# Designing a minibinder for a PepSY-like protein

The target is a beta-lactamase-inhibitor-like PepSY-like domain-containing protein from a Chitinophagaceae bacterium.

Target sequence: MTTPFISRFFGLLVSIALVSNSFAQENSIRNLQPVLTNGTYIKVYENIRSEFQKMFANAENVSWYTIDKNFLAKFSIDGLEKRALLNPKGKLIYEMSYGKEKHLPADIRKNVKRSYVEYAITSATLVEESNRSIWVINLEDEFGYAIVRVENNELEEVKKYLKVK

Starting binder sequence: MLIFADVIALKDEEGRVTNLNISLFKDKDGEIVPPVDKDYEVDIDDDIEEIKEEIKKILSEELGIKNVDIIEEIANEDGSSYLFQVFVLED

Backbone model:
Amino acid sequence: MTTPFISRFFGLLVSIALVSNSFAQENSIRNLQPVLTNGTYIKVYENIRSEFQKMFANAENVSWYTIDKNFLAKFSIDGLEKRALLNPKGKLIYEMSYGKEKHLPADIRKNVKRSYVEYAITSATLVEESNRSIWVINLEDEFGYAIVRVENNELEEVKKYLKVK
Amino acid sequence: MLIFADVIALKDEEGRVTNLNISLFKDKDGEIVPPVDKDYEVDIDDDIEEIKEEIKKILSEELGIKNVDIIEEIANEDGSSYLFQVFVLED
């Protein structure tokens, strides 16, 4: 449902959520909304892009979306898929990087492979929030999966699963 | 075909959870393809277990993803959001 606003002095919210079941009205489904512009909204968006550029000067293929009052950037740096969530003041809420074994810092990669000898690293996700950096690493061998987490150079096994044939 | 998901839970000024943004990732031929993102409007208390239950419900009922485990939750500094990481065990 869109709420039409007129005037360059007011923000325009455009929100379309039409995949929902009308019987269950507590939840609605919608795709991310591209940033829409008007006079006032353009200034906020330009400031958000400026703060983003300071943080991610090498970003490629940047797409912008709104989630409620926040701004989500989808982008890549050197082929690494990334997301950044920024608040309306341009402060970074989360930065996420979705990688593979090759994106792990060498010491983390070596520690993981030493502890999980027969496992392949199938994904490596970095989450950064404030001054925390957390790697969540998915591993697989012939018989199962392992999920490990690395924060402050400490490796923790989160869980192991057996494969179901 | 291993799928994992990230879920951003956003709170309003009164602390209620109002949005669950779900990003779905697929591993295709050894590559993580760009995710498909969906945003769900909700009205949930700020209770980690209630939020997890709603995430699992949406994954199952709306997206057909039934065998999941929520493996990490990360609150942001000012408490306005959570990031959940979801491991997907699909057949």

Every structure and binding outcome here is a computed prediction, and none has been measured in an assay.

## 1. I74V

The binder's Ile74 packs against target Val127 and Ile134, and its backbone hydrogen-bonds to Tyr94. What would you expect I74V to do to binding?

Probably weaken it greatly, so the starting binder remains the working design. No reliable pose emerges for the variant. Valine is one carbon smaller and may leave this hydrophobic patch underfilled.

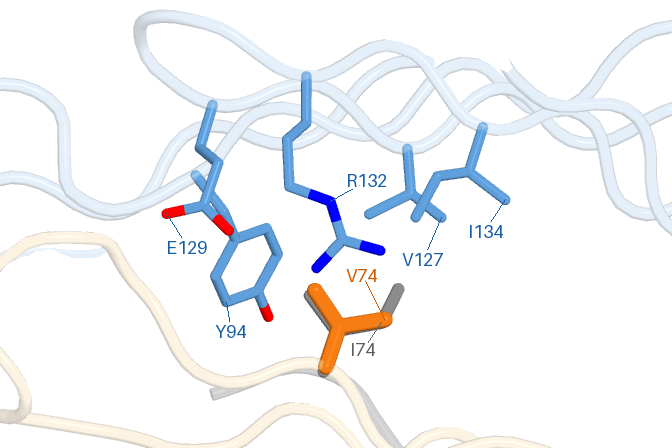
I74V near target Tyr94, Val127 and Ile134, with the old side chain gray, the new one orange and target residues blue. Only one of the repeated predictions is pictured each time, with dashes for its possible hydrogen bonds; the text goes by what most predictions agree on, which may be fewer bonds.

## 2. F4Y and N21R

Binder Phe4 rests on target Tyr98, and binder Asn21 on target Ile67. Do F4Y and N21R reduce predicted affinity?

Yes, it seems to fall steeply, and both are discarded. The binder cannot be placed with confidence. A long, charged arginine may suit the nonpolar surroundings of Ile67 poorly, though the tyrosine could also contribute.

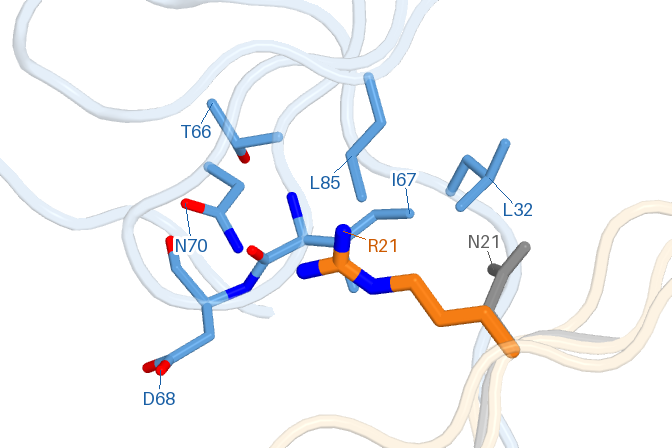
N21R, overlaid on the earlier pose, near target Leu32, Ile67 and Leu85.

## 3. E41K and E62N

Binder Glu41 forms a salt bridge with target Arg30 and a backbone hydrogen bond with Ser28, while binder Glu62 lies against target Ile29. If we introduce E41K and E62N, should we expect improvement?

Yes, improvement is expected, and this becomes the working design. Neither new residue keeps a steady target contact, while binder Ile74 gains packing against target Glu129. The old salt bridge appears dispensable, but the contacts do not explain the gain or single out either replacement.

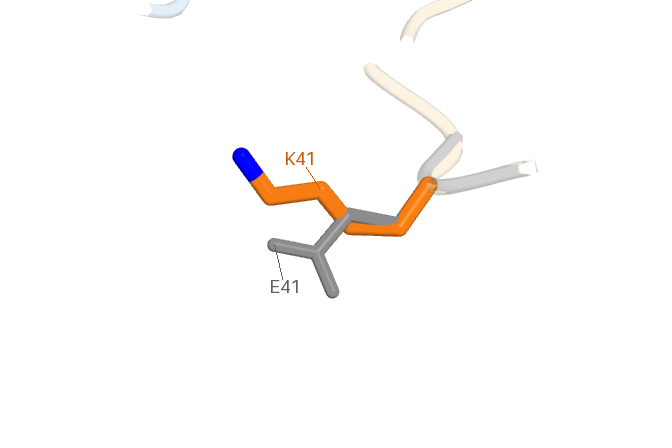
E41K, with the old binder overlaid on the new pose and no target residue near enough to draw.

## 4. F25W, I71T and N76R

Binder Phe25 touches target Tyr98, and binder Ile71 touches target Val158. The binder's loop residue Asn76 sits against target Ile93, Tyr94 and Glu129, with a backbone hydrogen bond to Tyr94. With F25W, I71T and N76R, is binding predicted to drop?

Yes, it is predicted to drop sharply, and the working design stays. Trp25 still meets Tyr98, Thr71 moves to target Ile147, and Arg76 forms a salt bridge with Glu129. However, the pose shifts, and binder Glu77 loses its bonds to target Lys91 and Glu129. The larger side chains or the more polar threonine may disturb the fit.

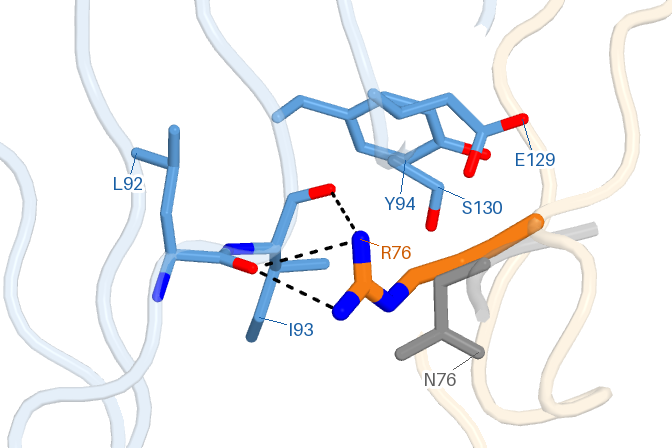
N76R beside target Leu92, Ile93, Tyr94 and Glu129.

## 5. M1H and E31D

Binder Met1 has no steady target contact, and binder Glu31 only grazes target Lys100. Is the M1H and E31D variant predicted to bind more tightly than the working design?

No, predicted binding is much weaker, and the pair is dropped. Neither new residue holds a target contact. Binder Leu2 gains packing on target Tyr145, while binder Ile74 loses target Glu129. These small differences do not explain so large a decline.

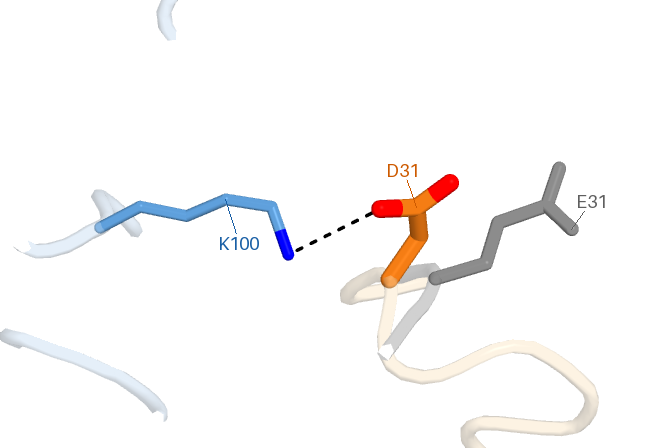
E31D near target Lys100, with the old binder overlaid on the new pose.

## 6. Y82A

Binder Tyr82, in the last strand, only brushes target Tyr94. What is the likely effect of Y82A?

Likely a large loss in binding, so tyrosine stays. Ala82 still brushes Tyr94. Binder Asn76 gains a hydrogen bond to target Glu129 but stops packing on Tyr94, and binder Glu77 loses its salt bridge to target Lys91. The ring may support the binder's own fold and so position this loop.

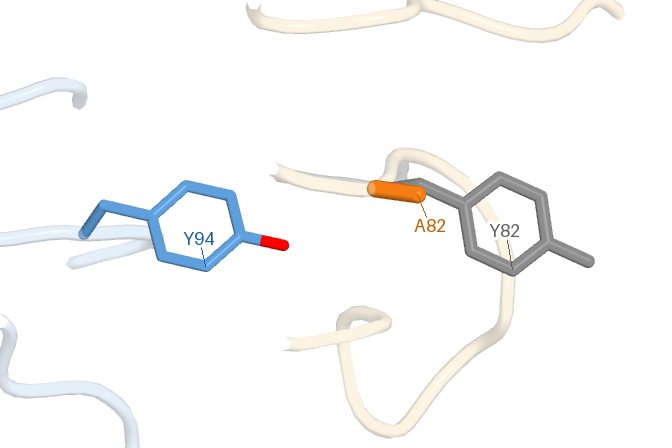
Y82A next to target Tyr94.

## 7. S23D, F25L and K38R

Binder Ser23 hydrogen-bonds to target Arg83, Phe25 lies on target Tyr98, and Lys38 is in faint contact with target Asn31. What would you expect S23D, F25L and K38R to do to binding?

Probably weaken it severely, and none is kept. The variant has no dependable pose. Aspartate could in principle pair with Arg83, but it may crowd the binder's Asp37, which already does. Either of the other replacements could also be responsible.

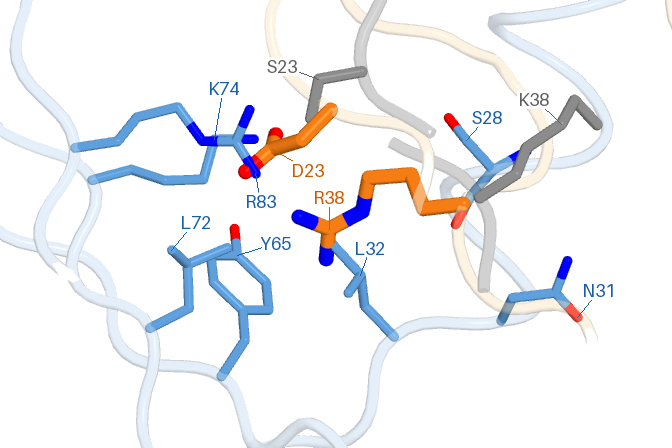
K38R and S23D, overlaid on the earlier pose, near target Asn31, Lys74 and Arg83.

## 8. K26G, D37I and K38L

Binder Asp37 forms salt bridges with target Lys74 and Arg83 and touches Leu32. Binder Lys38 skims target Asn31, while Lys26 has no steady partner on the target. Do K26G, D37I and K38L reduce predicted affinity?

Yes, it seems to decrease greatly, leaving the working design unchanged. The pose shifts, Ile37 settles against target Tyr65 and Leu72, and Gly26 and Leu38 make no lasting target contact. Losing both salt bridges is a plausible cause, although glycine may also loosen its strand.

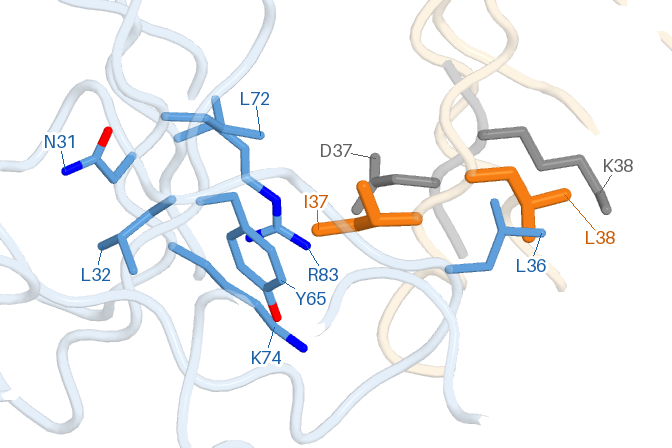
D37I and K38L near target Tyr65, Leu72, Lys74 and Arg83.

## 9. S81A

Binder Ser81, in the last strand, makes a backbone hydrogen bond to target Tyr94. If we introduce S81A, should we expect improvement?

Yes, a gain is expected, and the variant becomes the working design. Ala81 keeps the bond and now packs on Tyr94. Elsewhere, binder Ile8 reaches target Met96 and binder Asp27 bonds to target Thr122, while a few other contacts lapse. A small nonpolar side chain probably suits the aromatic ring better than a hydroxyl does.

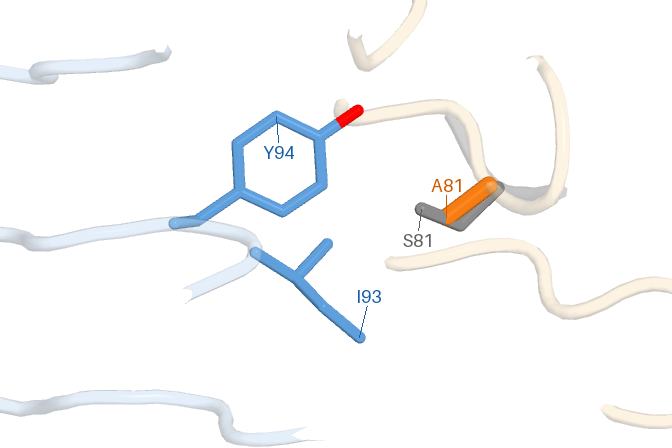
S81A beside target Ile93 and Tyr94.

## 10. L10D, E13Q and N62L

Binder Leu10 packs against target Ile67, Glu13 forms a salt bridge with target Lys69, and Asn62 just reaches target Ile29. With L10D, E13Q and N62L, is binding predicted to drop?

Yes, a steep drop is predicted, and all three are set aside. No trustworthy pose is found. Aspartate would put a charge against nonpolar Ile67, and glutamine cannot form the salt bridge, but the individual costs cannot be separated.

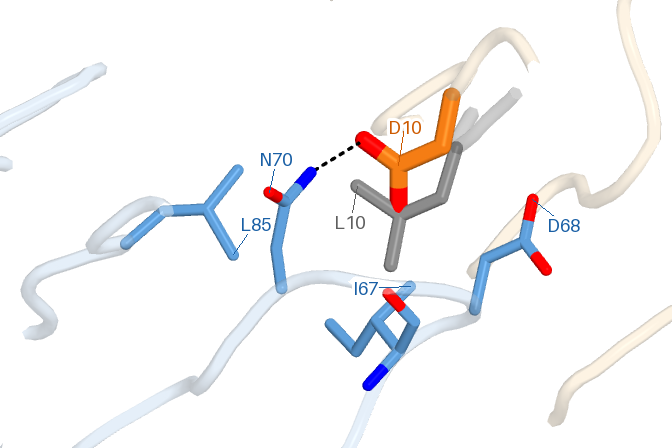
L10D near target Ile67, Asp68 and Leu85.

## 11. E61W and A81W

Glu61, on the binder's helix, has no steady target contact, while binder Ala81 packs on target Tyr94 and bonds to it through the backbone. Is the E61W and A81W variant predicted to bind more tightly?

No, predicted binding is weaker, so the working design stands. Trp61 reaches target Gln25. Trp81 spreads over target Tyr94, Val127 and Glu129, trading its bond to Tyr94 for one to the backbone of Ile93. The pose shifts, and binder Asp6 loses its hydrogen bond to target Tyr98. The added bulk may push the binder out of place.

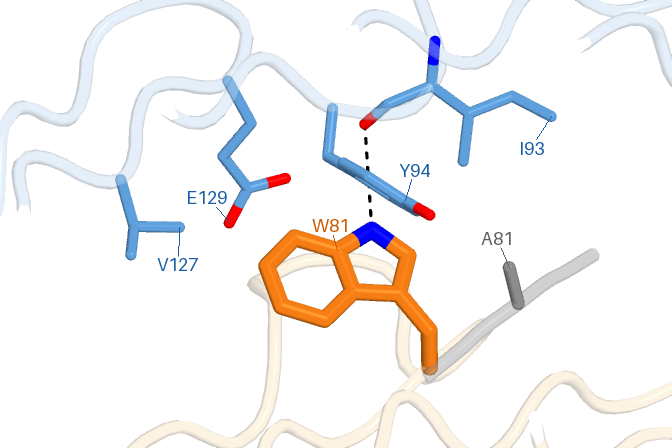
A81W among target Ile93, Tyr94, Val127 and Glu129.

## 12. I8T and I74E

Binder Ile8 lies on target Leu85 and Met96, and binder Ile74 on target Tyr94, Val127 and Ile134. What is the likely effect of I8T and I74E?

Likely a major loss in binding, and both isoleucines stay. The variant's placement is unreliable. Both replacements bring polar groups onto hydrophobic patches, and Glu74 may also be repelled by target Glu129. Along with I74V, this suggests that position 74 needs both isoleucine's size and its nonpolar character.

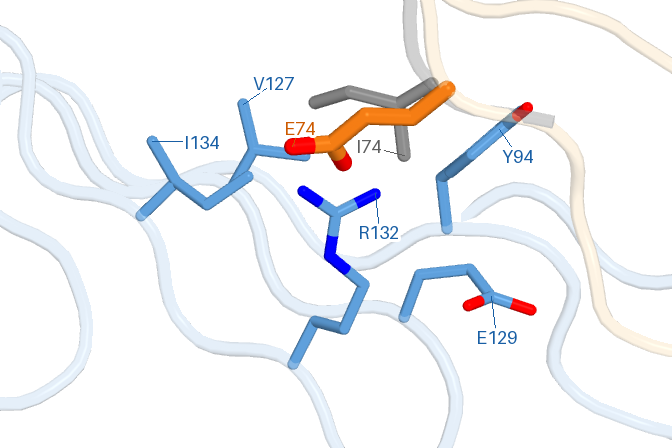
I74E, overlaid on the earlier pose, near target Val127, Glu129 and Ile134.

## 13. N21L, E54L and I71V

Binder Asn21 touches target Ile67, Ile71 touches target Val136 and Val158, and Glu54 has no steady target contact. What would you expect N21L, E54L and I71V to do to binding?

Probably strengthen it, and all three enter the working design. Leu21 spans target Leu32 and Ile67, Val71 keeps only Val158, and Leu54 makes no lasting target contact. Binder Asn19 also gains packing on Ile67. Better coverage of this hydrophobic patch is a plausible reason, though no replacement can take sole credit.

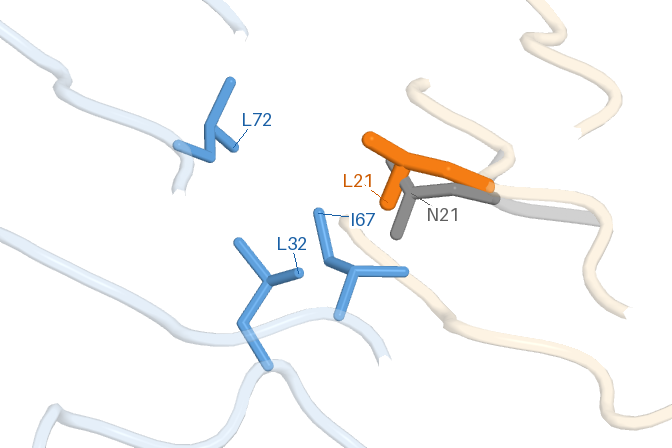
N21L near target Leu32, Ile67 and Leu72.

## 14. L21R

Binder Leu21, in the second strand, packs against target Leu32 and Ile67. Does L21R reduce predicted affinity?

Yes, affinity seems to decrease, so leucine remains. Arg21 retains both contacts and adds target Leu72, but brings its positive charge close to target Arg83. Repulsion probably outweighs the extra packing, which would also fit the earlier variant containing N21R.

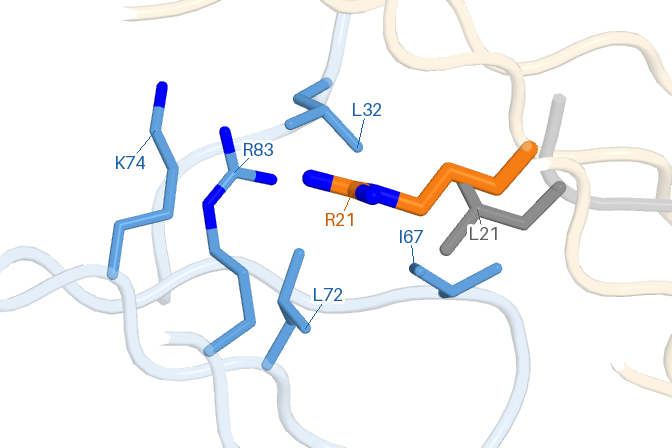
L21R among target Leu32, Ile67, Leu72 and Arg83.

## 15. N19Q

Binder Asn19, in the same strand, rests against target Ile67. If we introduce N19Q, should we expect improvement?

No, expect no meaningful change, and asparagine is retained. Gln19 also rests on Ile67, while contacts elsewhere are both gained and lost. The longer amide appears to do the same job.

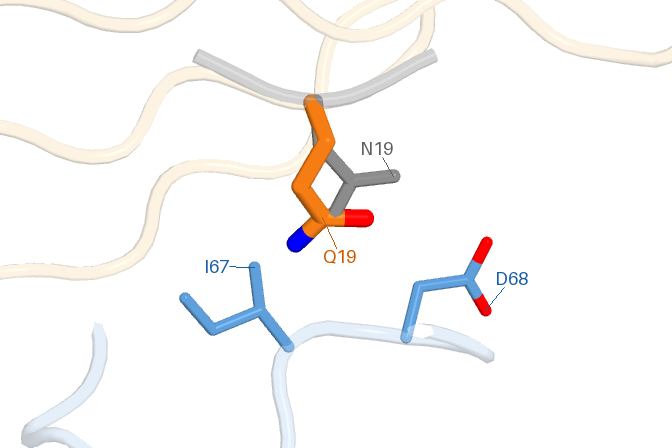
N19Q beside target Ile67 and Asp68.

## 16. L2M and L89Y

Binder Leu2 contacts target Asn138, Tyr145, Ile147 and Tyr161, and binder Leu89 shares those two tyrosines. With L2M and L89Y, is binding predicted to drop?

No, it is predicted to stay about level, and the leucines are kept. Met2 lies against target Thr122, Asn138 and Tyr145, while Tyr89 keeps only Tyr161. Binder Val71 and Phe87 pick up target Ile147 and Tyr145, respectively, which may compensate.

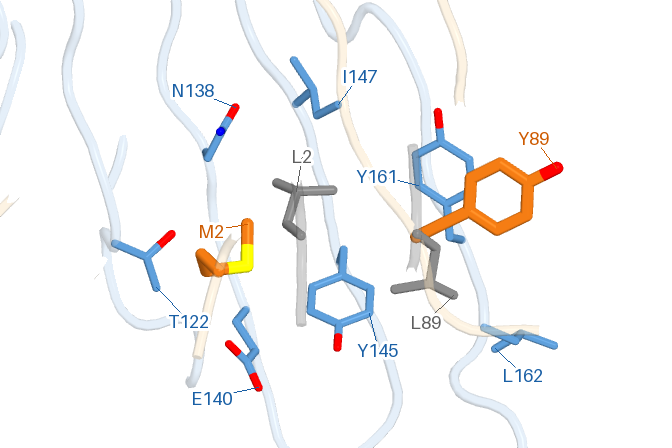
L2M and L89Y near target Thr122, Asn138, Tyr145, Ile147 and Tyr161.

## 17. F25L, D69E and N76L

Binder Phe25 packs on target Tyr98, and Asp69 forms a salt bridge with target Lys159 and a hydrogen bond with Tyr161. Binder Asn76 touches target Ile93, Tyr94 and Glu129, with a backbone bond to Tyr94. Is the F25L, D69E and N76L variant predicted to bind more tightly?

No, predicted binding is weaker, and it is not carried forward. Leu25 still meets Tyr98, and Glu69 preserves both polar bonds. Leu76 keeps its packing but loses the backbone bond, and binder Asp6 loses its hydrogen bond to Tyr98. These missing bonds may account for the decline.

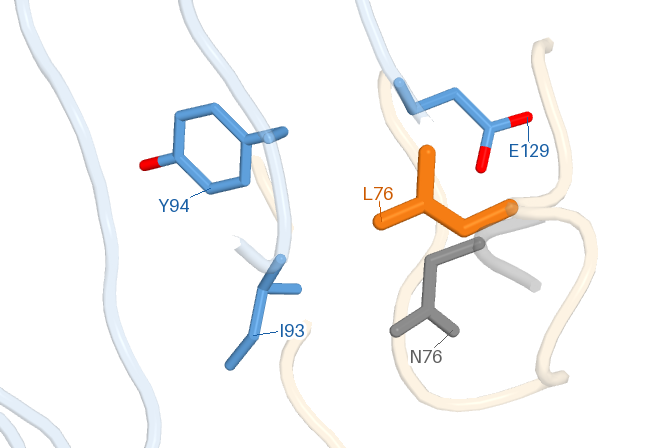
N76L beside target Ile93, Tyr94 and Glu129.

## 18. V42L

Binder Val42 sits in a loop with no steady target contact. What is the likely effect of V42L?

Likely no real change in binding, so valine stays. Leu42 only grazes target Asn27, and it is probably too peripheral to matter.

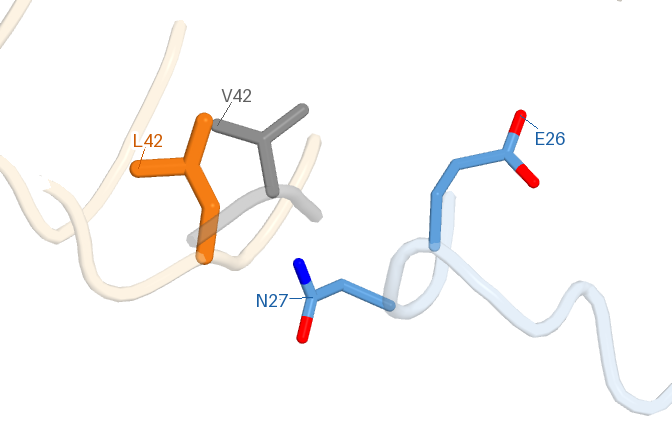
V42L near target Glu26 and Asn27.

## The final design

The best design overall is variant 13, which carries N21L, E41K, E54L, E62N, I71V and S81A. It is predicted to bind far better than the starting binder, and its modelled interface is confident.

Final binder sequence: MLIFADVIALKDEEGRVTNLLISLFKDKDGEIVPPVDKDYKVDIDDDIEEIKELIKKILSENLGIKNVDIVEEIANEDGSAYLFQVFVLED

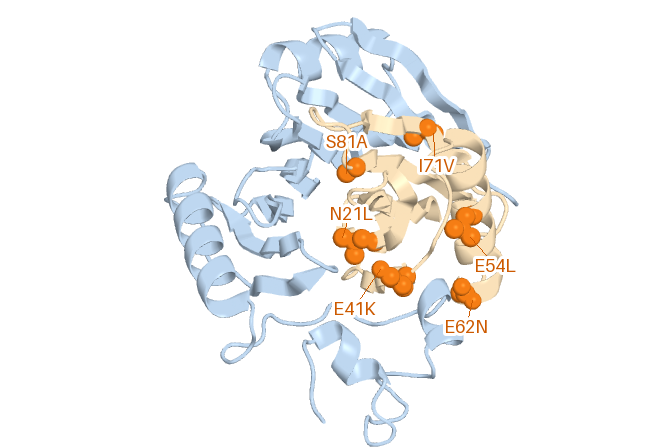
The final complex, with the target pale blue, the binder pale orange and side chains that differ from the start shown as orange spheres.

## What this target wants from a binder

The predictions favor a close fit around target Tyr94, which hydrogen-bonds to the binder's backbone at positions 74, 76, 81 and 83. They prefer isoleucine at 74 against target Val127 and Ile134, and a small alanine at 81. Tyr82 is worth keeping despite its slight contact, and variants that replace Asn76 fare worse, though always alongside other replacements.

Nonpolar side chains are favored at binder positions 8, 10 and 21, covering target Leu85, Met96, Ile67 and Leu32. Binder Phe25 meets target Tyr98, while Leu2, Phe87 and Leu89 cover the surface around target Tyr145, Ile147 and Tyr161. The best model also pairs binder acids with target bases: Asp37 with Lys74 and Arg83, Asp69 with Lys159, and Glu72 with Arg149.

Similar side chains appear tolerated at binder positions 19 and 42, as does the paired change at 2 and 89. The predictions argue against shrinking Ile74 or placing arginine at 21. Less directly, they disfavor bulk at 81, removing the acid at 37, and putting polar or charged groups on the hydrophobic patches.